# A nanobody against an aldehyde-activating protein

Let's begin with the surface our nanobody covered on the target, an aldehyde-activating protein from a Pseudomonadota bacterium. It was a patch of largely hydrophobic strands, bordered by loops carrying methionines and polar residues. Every structure and binding effect I'll describe came from computation rather than measurement.

The target: MSMSYQGGCACGAIRYEISAEPLASVDCYCRDCQKESGTGHESHMVFPHAAVKLIGRGKGWEMTADSGNKKTRFFCSTCGSPVYMTFGMMPDMFAIRAASLDDPSRYNPQVITYKKRAHAWAQLNPNVPAFDEMPLR

The starting nanobody: QVQLQESGGGLVQAGGSLRLSCAASGSTSSINNYGWYRQAPGKQRELVAVISKSYTYYADSVKGRFTISRDNAKNTVYLQMDSLRPEDTAVYYCNALAFGHDMLGYWGQGTQVTVSS

Predicted structure:
């Protein structure tokens, strides 16, 4: 049985333990992801929601993606750390920010989206499949 | 687009087995994972199993009894269901997901599985 994935916000008010392997690992370079992360991209891992034990509660910010799908990004209201996301059309999925892991070295991106929005200072791994927008454009 | 067609459902006695198939066509090269979901009358749809390039996931209620697999050459995903119970009765749906900034999902029309005691 694989070791669980554990993590949370900087102050510890939000913690998670996830007893499954990720279903997807994504580096996204879109402008919304840049603004949320505060750097040139966002790295996240998607998991089955049923495998997630969450202690504490993030404050949510909901947006509607181009597909009409509602995404809610959760951050810690105490320390400001962005931690996880949920999806309105797929409530069975739960995503974490890779930077919120206790051991971020366990993150291994499988796909890069919105490559065309990457800034010149971004360092993209050439061995990861990359798309100018979403993979099914 | 991606189109999904399920097959293999039917009526089976408790303890028996069925194998569901999901044939995928269209722009499938960018799909991150395929999954099987089920919905019994009067209940919410629930996740049964997911397969990605590297990993599988099973709901606790089906672990050890169900196996998800894929044949990349045929673009087909399978759900082998063994030791079936009446509680497994539901419409089973195939799902395909691509993740990025957005999440793109495609669903089949469903196939009925009925398990009699």

Residues were numbered sequentially along each chain, without an antibody scheme. Each mutant was made from the best design so far, which I'll call the incumbent.

## CDR3 over the strands

We began with F99->V, in the binder's CDR3, where phenylalanine lay against target A24, V46 and M93. Benchmarked against the starting design, this mutant ranked far higher for predicted binding and became the incumbent. Valine kept A24 and V46 and exchanged M93 for V26, while binder N33 gained a hydrogen bond to the backbone of target L23. The smaller side chain probably let the loop settle onto the strands.

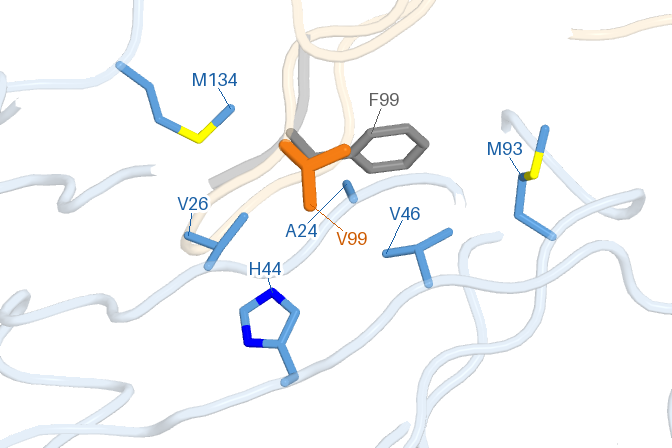
F99->V beside target A24, V26 and V46, with the old side chain gray, the new one orange and target residues blue. The close-ups each come from a single predicted structure, whose polar contacts are dashed; the discussion ignores those that don't recur across predictions.

Next door came G100->S, at a glycine whose backbone hydrogen-bonded to target H44. Should this mutation be made, the prediction ran, recognition would deteriorate sharply. No reliable bound arrangement emerged, so I can only suggest that this version of the loop had trouble accommodating a side chain.

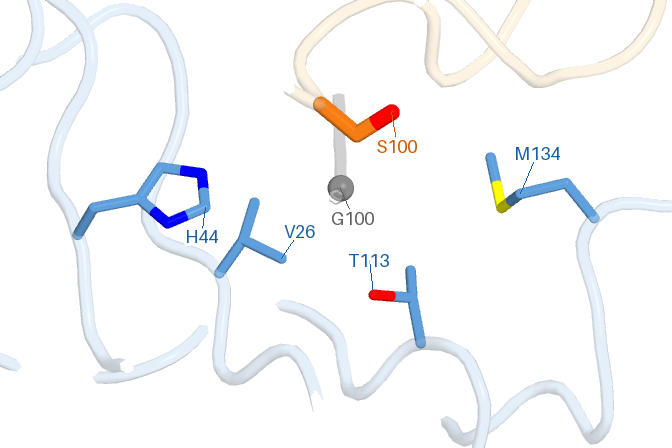
G100->S with target V26, H44, T113 and M134.

S54->T/G100->S paired that mutation with one at a CDR2 serine that grazed target Q110. Applied to the incumbent, the pair yielded a much looser predicted binder. Again the nanobody could not be placed with confidence, so threonine evidently offered no rescue.

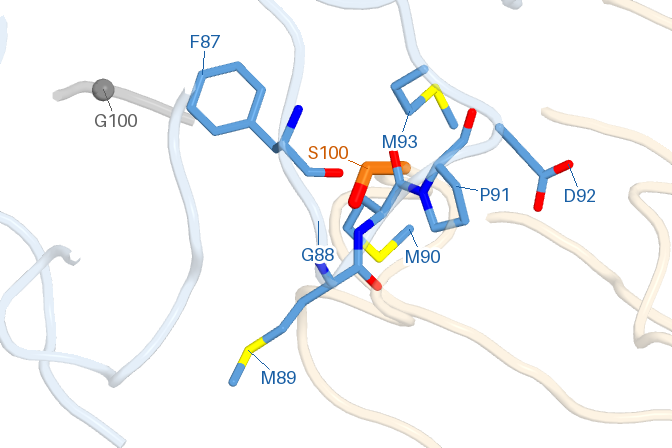
G100->S, with the mutant laid onto the earlier pose, and target residues F87 through M93.

In N33->S/T56->A/A98->E/G100->S, the asparagine had bonded to target L23, the threonine had no steady contact, the alanine skimmed M134 and P135, and the glycine bonded to H44. Against the incumbent, this mutant ranked higher for predicted binding, and all four mutations were carried forward. Binder S33 lost the L23 bond, but E98 met target M134 and formed a salt bridge with R137. Binder S100 kept the H44 bond and touched target T113 and M134. Why was serine tolerated now? Perhaps the salt bridge steadied the loop, although no mutant isolated it.

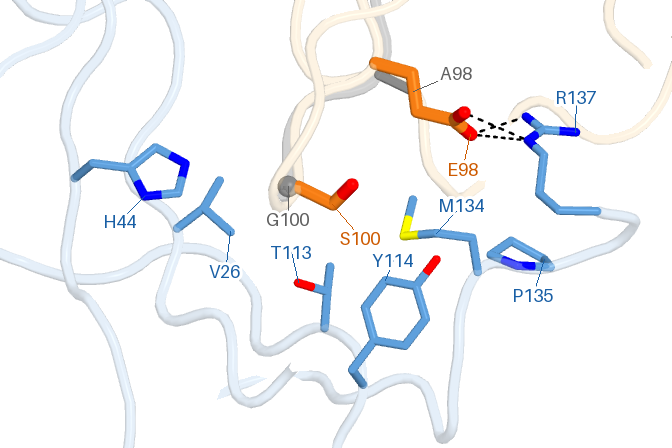
G100->S and A98->E with target H44, T113, M134 and R137.

## CDR3 and the surrounding target loops

N32->D/L97->I/V99->I/L104->R changed residues that touched, respectively, target A24; M90 and M93; A24, V26 and V46; and, faintly, S67. With these mutations, recognition was expected to deteriorate. Binder I99 traded target V26 for L23, and binder E98 lost its salt bridge. Extra bulk at 99 or a positive charge near target R137 might have been responsible.

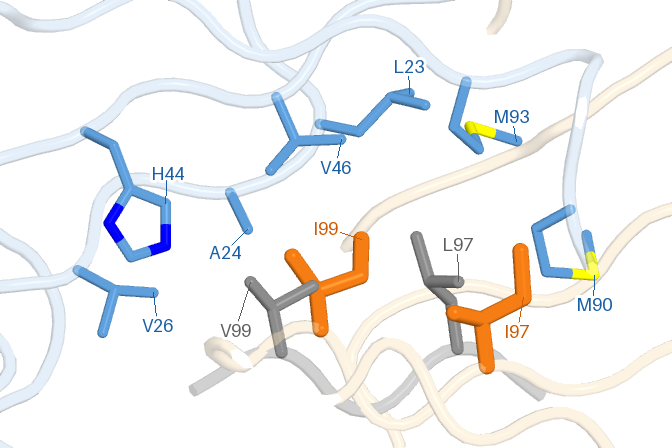
V99->I and L97->I with target L23, V26, V46, M90 and M93.

L97->Y replaced only the leucine resting on target M90 and M93. It yielded a far looser binder in the prediction. Tyrosine still reached both methionines, but binder S100 lost its bond to target H44, and binder N32 left target A24. The larger ring seemed to disturb its neighbours.

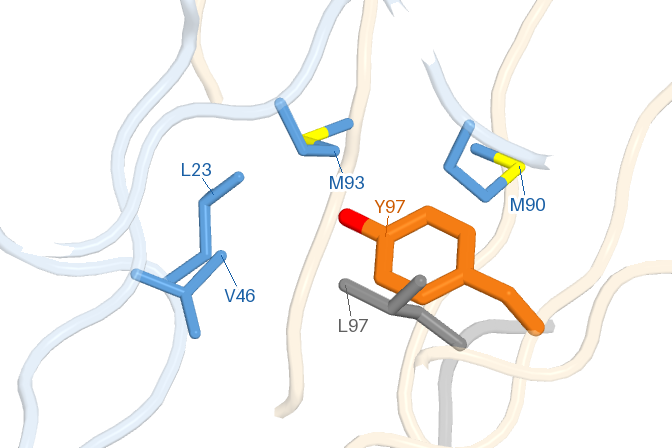
L97->Y with target L23, V46, M90 and M93.

Now consider S52->A/N95->I/D102->N/Y106->A. The serine had lain on target L23, the aspartate hydrogen-bonded to S67 and N69, and the asparagine and tyrosine brushed M90 and R137, respectively. Benchmarked against the incumbent, this mutant ranked far lower for computed binding. Binder I95 made firmer contact with target M90, but N102 made neither of aspartate's bonds, a plausible cause that could not be separated from the other mutations.

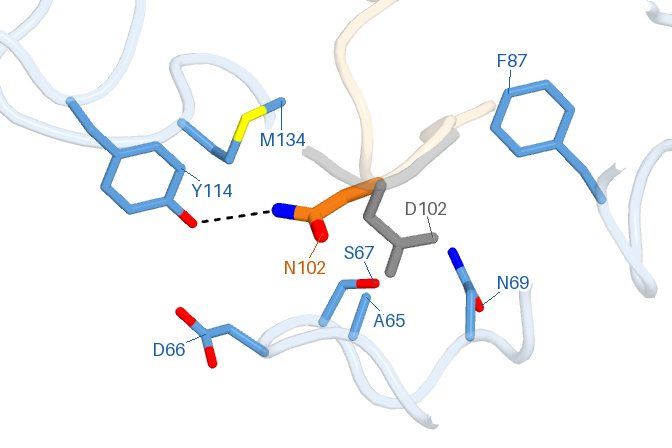
D102->N with target A65, S67, N69 and Y114.

Y55->G/M103->V replaced a CDR2 tyrosine that covered target A20, E21 and L23 and bonded to E21's backbone, plus a methionine against V46, F87, M90 and M93. With both made, recognition was predicted to improve, and this became the incumbent. Glycine had no steady contact, but binder S54 gained a hydrogen bond to the backbone of target P22. Valine gave up V46 while keeping the other contacts and a backbone bond to target N69, and binder L104 settled against target S67 and R137. Less bulk may have allowed a closer fit, though neither mutation was tested alone.

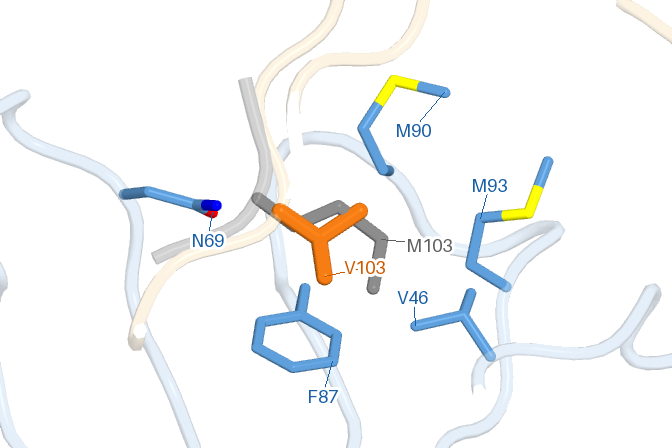
M103->V with target V46, N69, F87, M90 and M93.

In S29->D/N32->W/V99->Y/D102->Q, the serine had grazed target F131, the asparagine touched A24, the valine sat on A24, V26 and V46, and the aspartate bonded to S67 and N69. The combination yielded a much looser modelled binder. Although binder W32 added target Q110 and V111, Y99 lost target V26, and the bonds from positions 102 and 103 to the S67–N69 loop vanished. New peripheral contacts apparently could not repay those central losses.

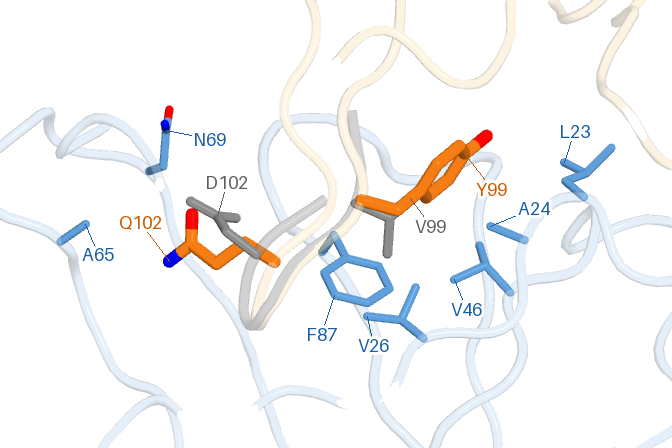
V99->Y and D102->Q with target A24, V26, V46 and N69.

## CDR2 and the patch around target L23

N32->D/S52->P/Y57->F/L97->I altered residues lying, in order, on target A24; L23; A20 and P48; and L23, M90 and M93. Compared with the incumbent, it ranked far lower for predicted binding. Binder F57 added target A50 and A51, but I97 lost target L23 and S54 lost its bond to target P22. Proline's rigid backbone may have distorted CDR2.

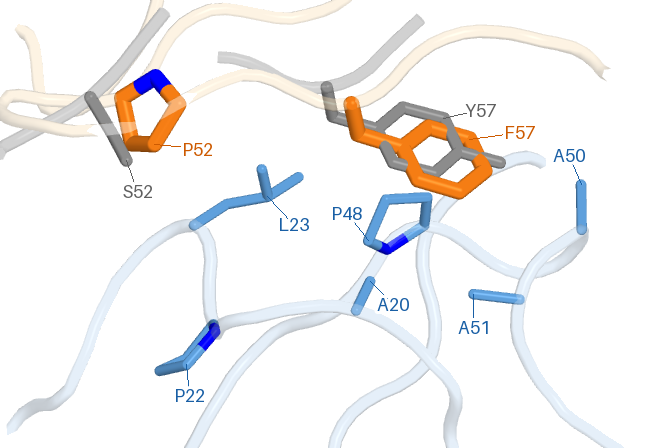
Y57->F and S52->P with target A20, P22, L23 and P48.

In S52->T/S54->N/Y57->F/N95->D, the serines had touched target L23 and bonded to P22, respectively, while the tyrosine covered A20 and P48 and the asparagine skimmed M90. Were these changes made, recognition was expected to deteriorate greatly. The P22 bond disappeared, and binder L97 lost target M90. Those losses, or a negative charge beside that methionine, could have explained it.

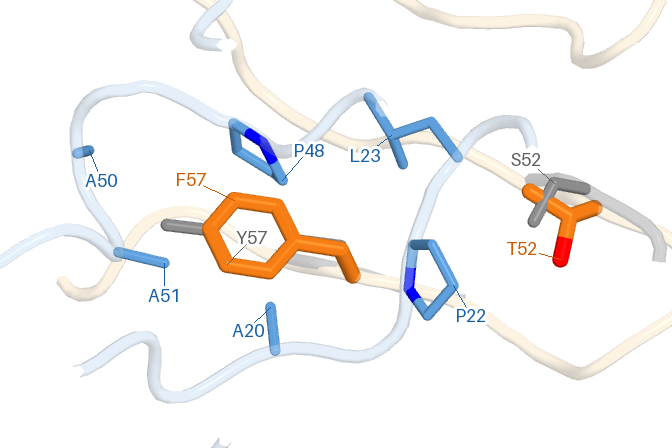
Y57->F and S52->T with target A20, L23, P48 and A51.

S30->E/S52->D/Y57->D/Y106->N replaced residues touching target F131 and P135; L23; A20 and P48; and, lightly, R137. This yielded a far looser predicted binder, with no dependable pose to inspect. Placing carboxylates against nonpolar patches was probably costly, since they would shed water without finding partners.

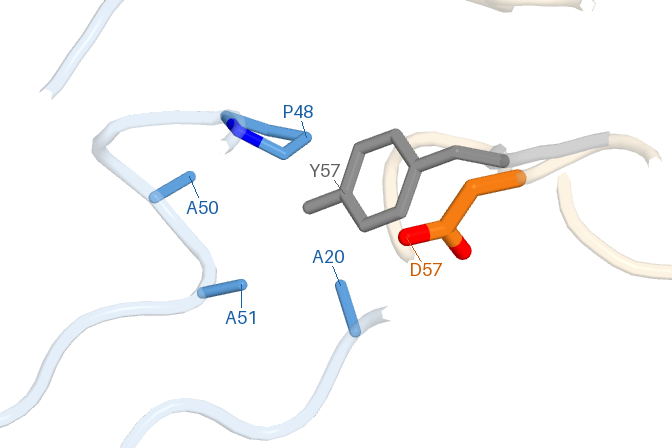
Y57->D, with the mutant laid onto the earlier pose, and target A20, P48, A50 and A51.

## The rim and the methionine patch

L104->I reshaped a leucine lying against target S67 and R137. Benchmarked against the incumbent, it ranked about equally for predicted binding, so leucine stayed. Isoleucine only brushed those residues and M90, suggesting that close packing here mattered little.

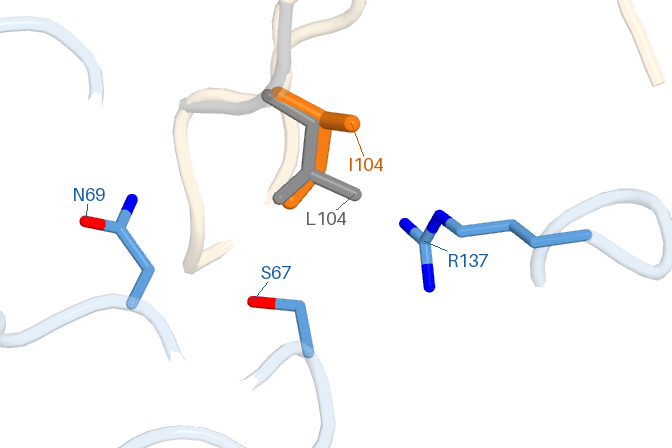
L104->I with target S67, N69 and R137.

Y57->F, by itself, removed the hydroxyl from the ring covering target A20 and P48. With this mutation, recognition was predicted to continue essentially unaltered, and the incumbent remained. Phenylalanine kept both contacts and added A50 and A51. The hydroxyl thus seemed dispensable, and the earlier losses involving this mutation probably came from its companions.

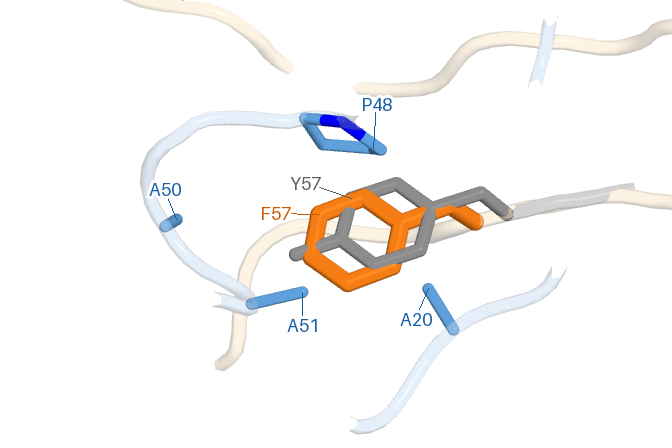
Y57->F with target A20, P48, A50 and A51.

S30->R/L97->S changed a CDR1 serine on target F131 and P135 and the leucine on L23, M90 and M93. The pair yielded a far looser computed binder in a different pose. Arginine touched target S67 and bonded to the backbone of D66, while binder S97 had no steady partner. Losing leucine's hydrophobic contacts may have unseated the nanobody, though arginine could have contributed.

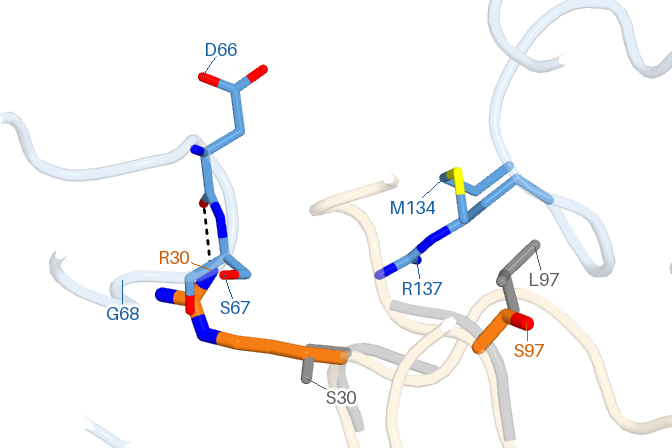
S30->R/L97->S, with the old binder laid onto the new pose, and target D66, S67, M134 and R137.

## What this target wanted

The overall best design carried N33->S/Y55->G/T56->A/A98->E/F99->V/G100->S/M103->V. It ranked far above the start for predicted binding, with a confidently modelled interface.

Its sequence: QVQLQESGGGLVQAGGSLRLSCAASGSTSSINSYGWYRQAPGKQRELVAVISKSGAYYADSVKGRFTISRDNAKNTVYLQMDSLRPEDTAVYYCNALEVSHDVLGYWGQGTQVTVSS

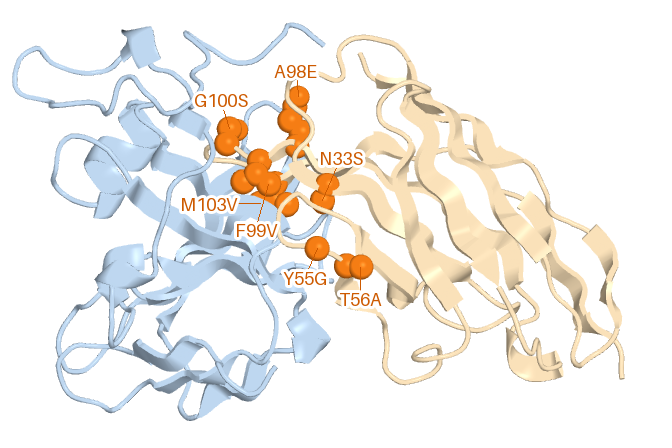
The final complex, with the target pale blue, the binder pale orange and side chains that differ from the start as orange spheres.

So what should you take home? The predictions favored compact hydrophobic side chains in the binder's CDR3: valine at 99 on target A24, V26 and V46, leucine at 97 on L23, M90 and M93, and valine at 103 beside F87. Single mutations supported the choices at 99 and 97, whereas 103 changed only in company.

Around that core, the favored designs had binder E98 paired with target R137, binder D102 bonded to target S67 and N69, and backbone bonds from positions 100, 101 and 103 to target H44, K71 and N69. In CDR2, they had small residues at 52, 54 and 55 and an aromatic ring at 57, where tyrosine and phenylalanine served about equally, as did leucine and isoleucine at CDR3 position 104.

The predictions disfavored aromatic bulk at 97 or 99, and serine at 100 without its accompanying mutations. Less certainly, because the changes came in groups, they also argued against amides at 102 and against acidic side chains facing the target's nonpolar patches.